Designing a minibinder against a bacterial PaaI family thioesterase

The target is a bacterial PaaI family thioesterase with this sequence: MVEDRLKRLWEFGPMFVEGTPHGAMLGIKFVAIDIDRATLSLPYDKKLVGNKETGVLHGGVLTTLLDQACGLAAIASFKEMMAVATLDLRIDYMRAAEPGKTIIAEAHAYKTTKHIAFVRGIAHEGDVNDPVATSQASFMTTAMGRKSPKKGDRQKAIQELPKPASNPEGQKA

The starting design is an 80-residue minibinder: QYSVEKARAEIISPTEVVITLKDGRTFTLKLKPLDASENASIQEGTITDKDGNTYTFRMLVIDNGGKLTVIVYVIRHRKQ

All structures and binding outcomes here are computed predictions, and none has been measured in an experiment.

Trial 1 makes the binder mutation Arg58Asn, and predicted affinity falls sharply. In the starting design, Arg58 extends from a strand, lies against the target's helical Trp10 and hydrogen bonds to the target backbone at Phe30 and Val31. With asparagine, the binder cannot be placed reliably on the target. The much shorter side chain is probably a poor substitute for arginine's reach and hydrogen-bond donors. The starting design remains the current lead.

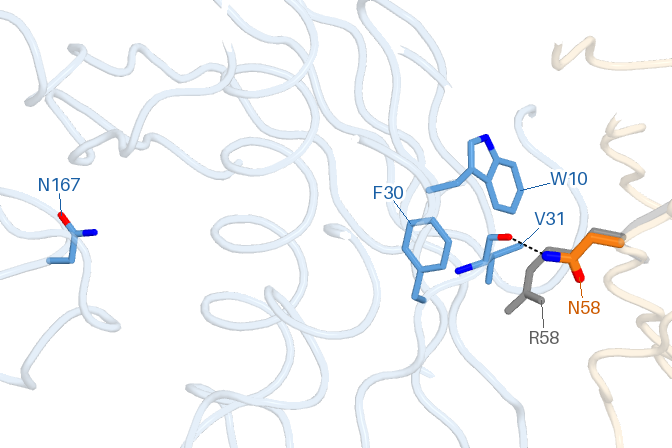
Arg58Asn near target Trp10, Phe30 and Val31, with the old side chain in gray, the new one in orange and target residues in blue. Only one of the repeated predictions is pictured each time, with dashes for its possible hydrogen bonds; only those that persist from model to model count as bonds in the text.

Trial 2 combines Ile62Leu/Tyr73His, and predicted affinity is about unchanged. Both positions lie on binder strands. Leu62 keeps isoleucine's contact with target Ile104 and adds target Thr102, while binder Ile71 also meets Ile104. His73 still rests on target Ala32 and Thr39, but lacks tyrosine's contact with Val31 and its hydrogen bond to Thr39. Gains and losses may cancel, or each may be minor. Neither mutation is kept.

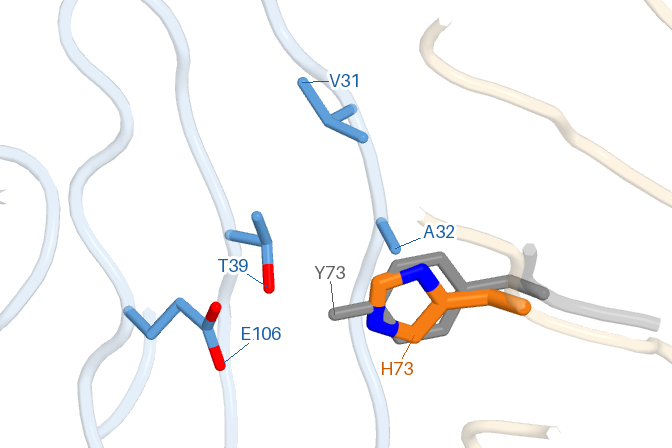
Tyr73His beside target Val31, Ala32, Thr39 and Glu106.

With Tyr2Phe/Ile62Met in trial 3, predicted affinity rises. On the binder's first strand, Tyr2 lies along Glu3, Leu6 and Lys7 of a target helix. Phenylalanine keeps these neighbors and also reaches Trp10, a natural partner for a nonpolar ring. Met62 adds target Thr102 to the existing Ile104 contact. Nearby, binder Ile71 replaces binder Leu60 against Ile104, and binder Asn39 loses touch with target Lys101. The gain cannot be assigned to either mutation alone, and both enter the current lead.

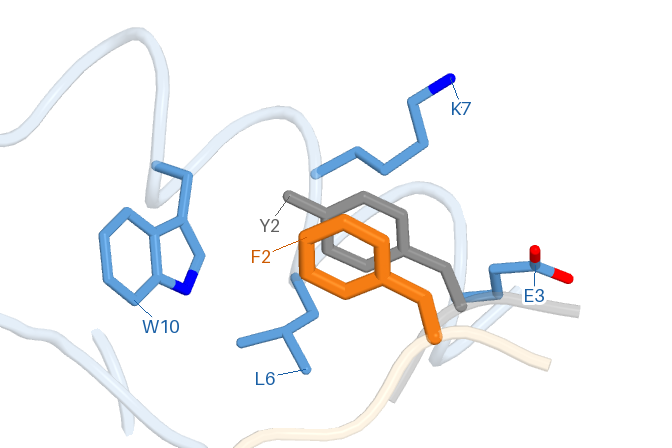
Tyr2Phe with target Glu3, Leu6, Lys7 and Trp10.

Trial 4 introduces Asn64Gln, which brings a large rise in predicted affinity. The binder's Asn64, on the same strand as Met62, hydrogen bonds to the backbone of target Glu125. Glutamine preserves that bond, adds one to the backbone of target Thr102, and settles against Lys101 and Thr102. Its extra methylene apparently lets the amide bridge these target loops, where backbone groups are available to a polar partner. Gln64 is carried forward.

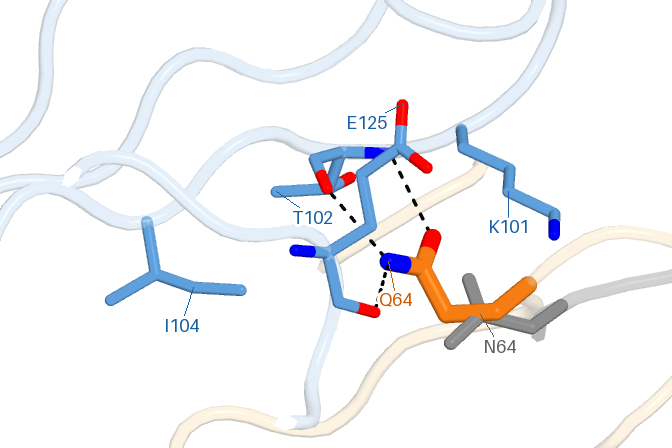
Asn64Gln among target Lys101, Thr102, Ile104 and Glu125.

Trial 5 tests Arg58Gln, and predicted affinity falls steeply. Where arginine engages target Trp10 and the backbone of Phe30 and Val31, the glutamine variant yields no dependable binding arrangement. Glutamine is longer than asparagine, but it is neutral and still shorter than arginine, which may explain why it does not fill the role. The current lead keeps Arg58.

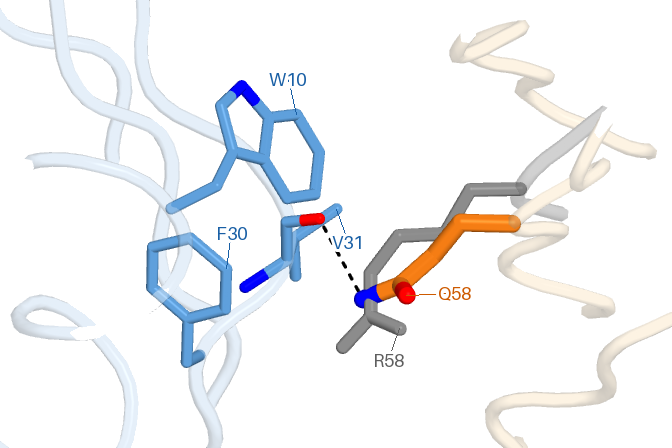
Arg58Gln next to target Trp10, Phe30 and Val31.

In trial 6, His77Glu leaves predicted affinity about where it was. The histidine, on a binder strand, has no persistent target partner, whereas glutamate forms a salt bridge with target Lys7. Charged groups give up favorable interactions with water when they pair, so a new salt bridge can bring little net benefit, as may be the case here. The mutation is not retained.

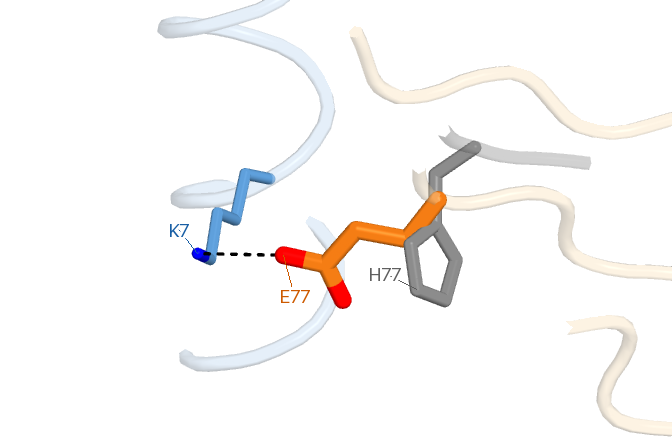
His77Glu and target Lys7.

Trial 7 makes Met62Val, and the fall in predicted affinity is large. Methionine rests against target Thr102 and Ile104, while valine only grazes Ile104 and Glu125. Binder Leu60 loses target Ser41, and binder Gln64 loses target Lys101. The binder's loop residue Asn39 also shifts from target Tyr44 to the stretch from Gly100 to Thr102. The cost may come from this wider rearrangement, though the contacts do not establish its cause. Met62 stays.

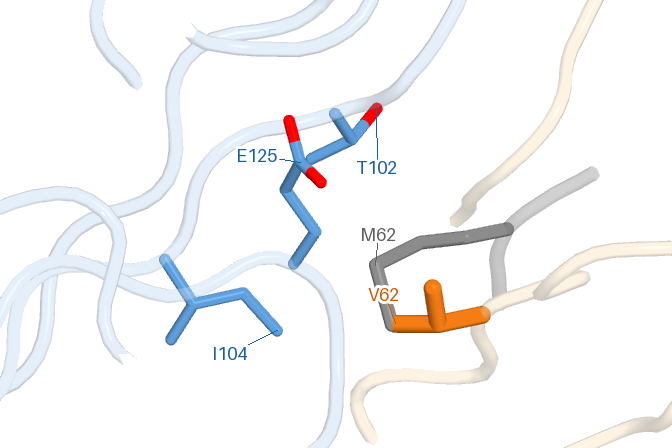
Met62Val with target Thr102, Ile104 and Glu125.

Trial 8 pairs Arg58Gln/Tyr73Phe, and predicted affinity falls far below that of the current lead. No trustworthy placement of the binder emerges. Besides losing the arginine that bonds to the target backbone, the variant lacks the tyrosine hydroxyl available to bond with target Thr39. Arg58Gln alone already produces a large fall, so the effect of Tyr73Phe cannot be read from this result. Both are discarded.

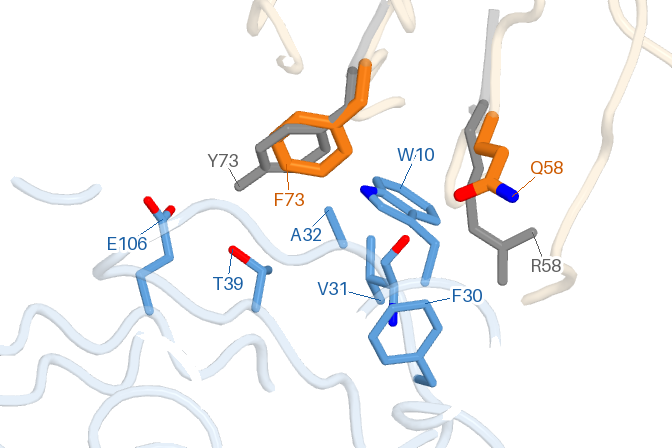
Arg58Gln/Tyr73Phe overlaid on the earlier design's pose, with target Trp10, Phe30, Val31, Ala32, Thr39 and Glu106.

Under Glu38Gln/Lys79Ala in trial 9, predicted affinity holds roughly steady. Both positions are in binder loops, and neither has a lasting target contact before or after mutation. Binder Asn39 moves its hydrogen bond from the backbone of target Tyr44 to that of Gly100, suggesting that this loop can change partners at little cost. The current lead is unchanged.

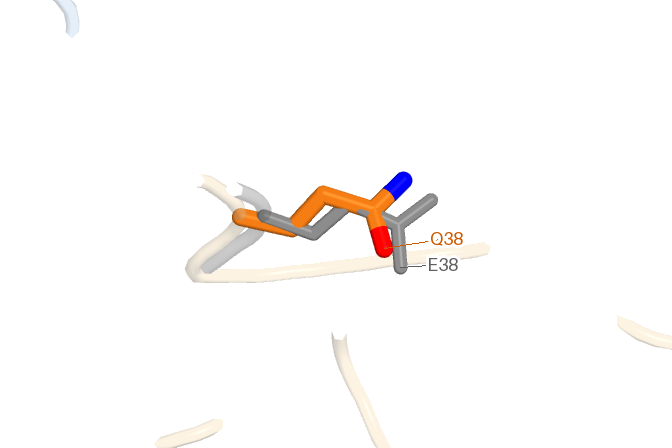
Glu38Gln, with no target residue close enough to be drawn.

Trial 10 joins Arg58Gln/His77Glu, and predicted affinity falls heavily. The modelled complex is too uncertain for contacts to be assigned. Although Glu77 pairs with target Lys7 when introduced alone, it evidently cannot make up for the arginine's hold on target Trp10, Phe30 and Val31. The pair is set aside.

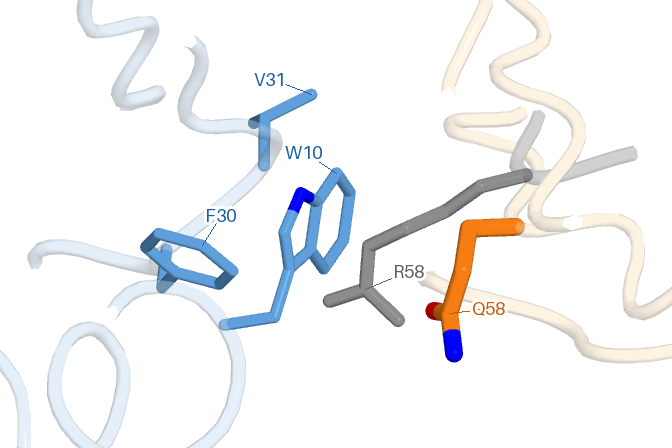
Arg58Gln shown with target Trp10, Phe30 and Val31.

Val70Ala, in trial 11, makes no appreciable difference to predicted affinity. Neither side chain steadily engages the target, and the only added contact is between binder Asn39 and target Tyr44. Side chains alternate faces along a strand, so with binder Ile71 facing the target, position 70 probably points away. Val70 is retained.

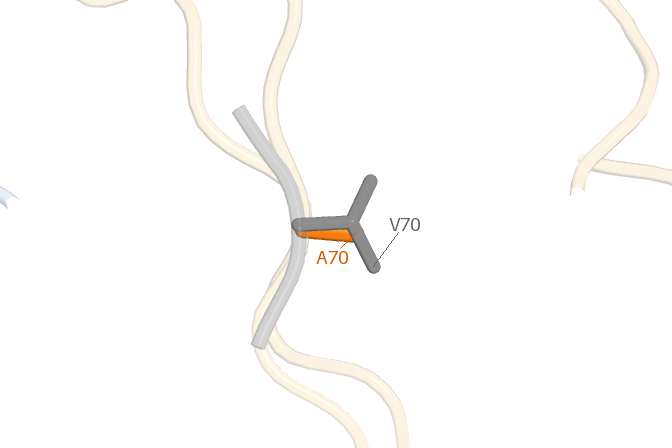
Val70Ala, with no target residue near enough to appear.

Trial 12 tries Gln64His, and predicted affinity falls. Histidine still hydrogen bonds to the target backbone at Thr102 and Glu125 and still touches Lys101, but it leans against Glu125 in place of Thr102. A rigid ring may fit between these loops less comfortably than glutamine's flexible chain, even with the same hydrogen-bond partners. Gln64 stays in the current lead.

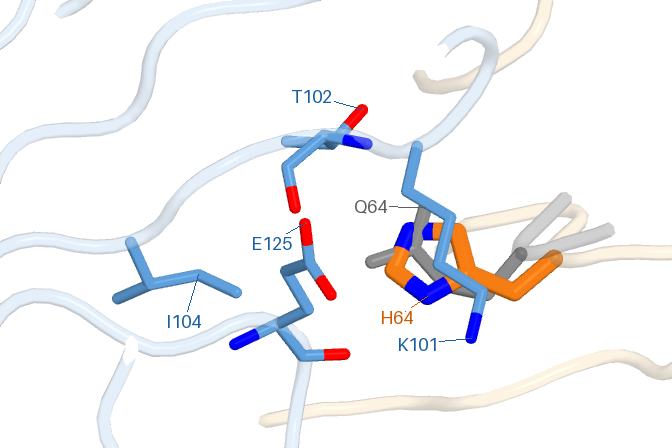
Gln64His among target Lys101, Thr102, Ile104 and Glu125.

With Ala40Ile in trial 13, predicted affinity falls sharply. The alanine sits on a binder strand with its methyl group against target Pro43 and Thr102. The isoleucine variant has no reliable bound position. The likely reason is crowding: where a methyl already reaches the target, a bulky branched side chain can hold the surfaces apart. Ala40 is kept.

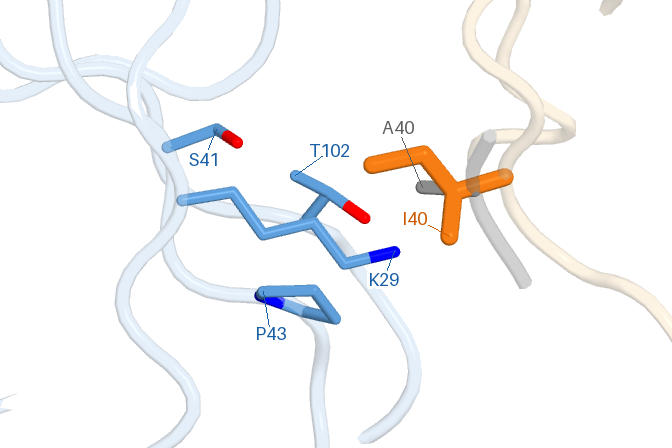
Ala40Ile near target Lys29, Ser41, Pro43 and Thr102.

Trial 14 makes Met62Ala, and predicted affinity is essentially level. Alanine gives up methionine's packing with target Thr102 and Ile104, retaining only a light touch on Thr102. Binder Leu60 now reaches Ile104 and may compensate. Since alanine is smaller than valine, lost bulk alone cannot explain trial 7, and methionine's own contacts appear dispensable. With no gain from the change, the current lead keeps Met62.

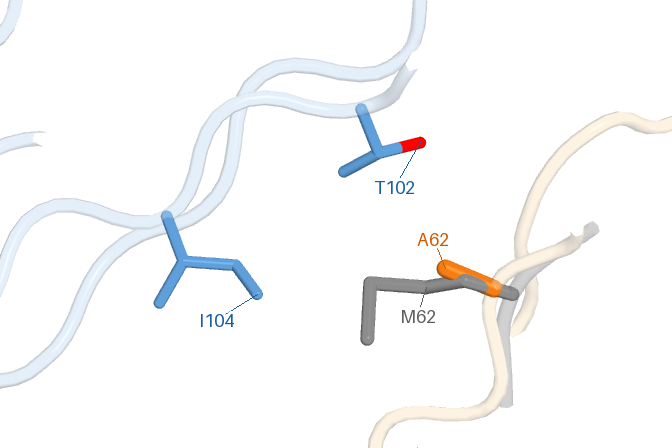
Met62Ala beside target Thr102 and Ile104.

Trial 15 substitutes Arg58Lys, and predicted affinity falls. Lysine preserves the positive charge and the packing against target Trp10, but the hydrogen bonds to the backbone of Phe30 and Val31 disappear. This suggests that a long, positive side chain does only part of the job, and that arginine's flat guanidinium group matters for the way it presents donors to the target strand. Lysine is not adopted.

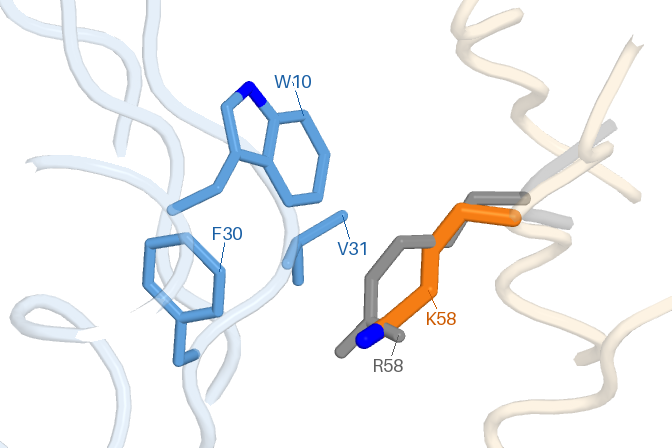
Arg58Lys with target Trp10, Phe30 and Val31.

In trial 16, Met62Asn/Asp63Ser produces a large fall in predicted affinity. Asn62 exchanges packing against target Thr102 and Ile104 for a hydrogen bond to the Glu125 backbone, and Ser63 loses aspartate's faint contact with target Gly100. Binder Leu60 gains target Ile104, but binder Ile42 leaves target Val31. Binder Asn39 and Gln64 also lose their bonds to the target backbone at Tyr44 and Thr102, respectively. A polar residue at 62 may disturb its neighbors, although the effects of the mutations cannot be separated. Neither is kept.

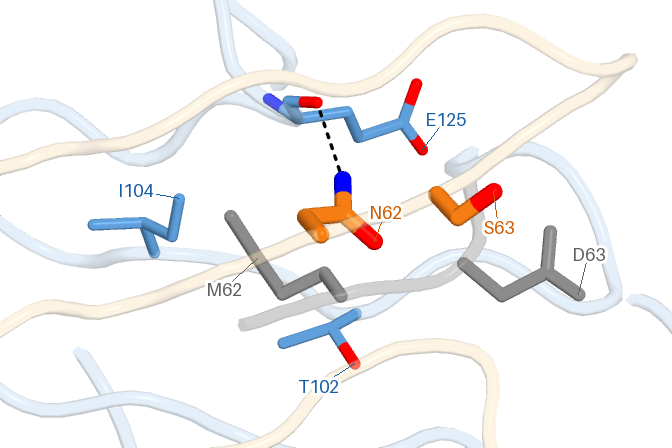
Met62Asn/Asp63Ser near target Thr102, Ile104 and Glu125.

Trial 17 tests Leu60Ile, and predicted affinity falls a long way. Leucine contacts Val31 and Ser41 on the target's strands, while isoleucine contacts Val31 and Ile104. Binder Arg58 loses its bond to the target's Phe30 backbone, binder Met62 loses target Thr102, and binder Asn39 moves from target Tyr44 to Lys101 and Thr102. The two side chains are equal in size, so branching closer to the backbone plausibly upsets the fit of this binder strand. Leu60 remains.

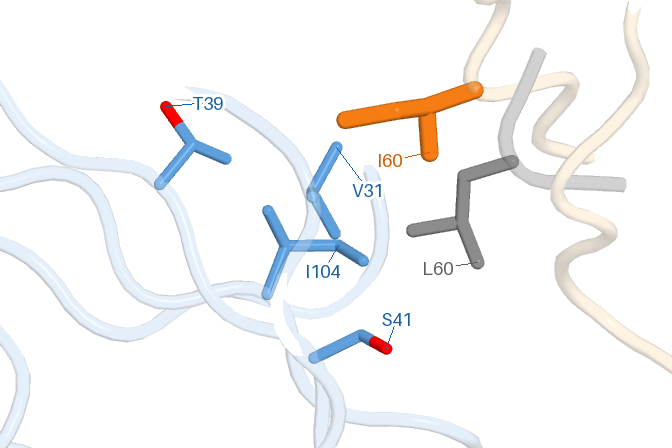
Leu60Ile with target Val31, Thr39, Ser41 and Ile104.

Trial 18 applies Arg58Asn to the current lead, and predicted affinity falls steeply. Unlike in trial 1, the contacts can be read: asparagine touches target Trp10 and bonds to the Val31 backbone, but not to that of Phe30. Binder Asn39 gains packing against target Tyr44. Reproducing part of arginine's interactions appears to be insufficient, and the mutation is dropped.

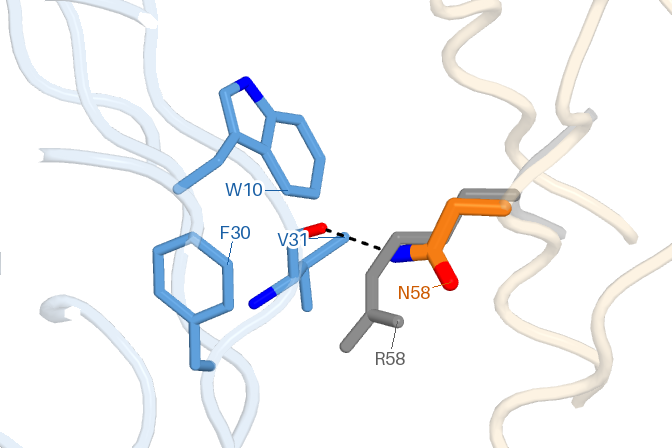
Arg58Asn alongside target Trp10, Phe30 and Val31.

The best design overall comes from trial 4 and carries Tyr2Phe/Ile62Met/Asn64Gln. Its predicted affinity is far above that of the starting design, and its interface is modelled with confidence.

Its sequence is: QFSVEKARAEIISPTEVVITLKDGRTFTLKLKPLDASENASIQEGTITDKDGNTYTFRMLVMDQGGKLTVIVYVIRHRKQ

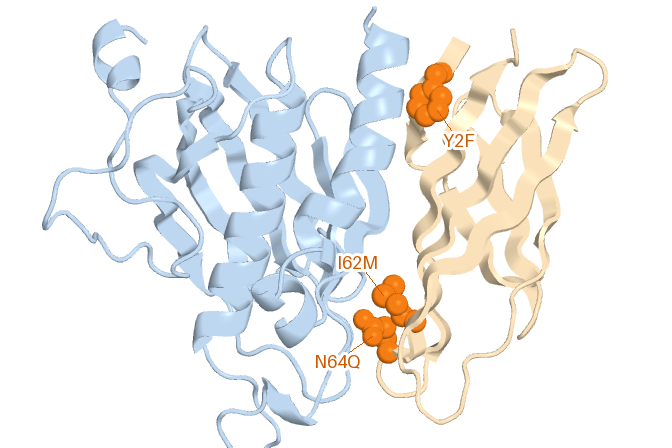
The whole final complex, with the target in pale blue, the binder in pale orange and the side chains of Tyr2Phe/Ile62Met/Asn64Gln as orange spheres.

Against this target, the predictions favor long polar side chains that reach the target backbone, with closely fitted nonpolar packing between them. Binder position 58 calls for arginine, lying against target Trp10 and bonding to Phe30 and Val31. Position 64 does best with glutamine, which bridges target Thr102 and Glu125 and gives the only rise in predicted affinity traceable to a single mutation. Leucine is preferred at 60, against target Val31 and Ser41, and a small alanine at 40, against target Pro43 and Thr102.

Around these positions, binder Phe2, Val4 and Ile75 gather at target Trp10, while binder Ile42, Ile71 and Tyr73 cover the target's strands, though their separate contributions are untested. Binder position 62 accepts methionine or alanine about equally. An added salt bridge to target Lys7 and the changes tried away from the interface offer no clear predicted benefit. The predictions argue against replacing the binder's Arg58, even with lysine, and against histidine at 64, isoleucine at 40 or 60, valine at 62 and the Met62Asn/Asp63Ser pair.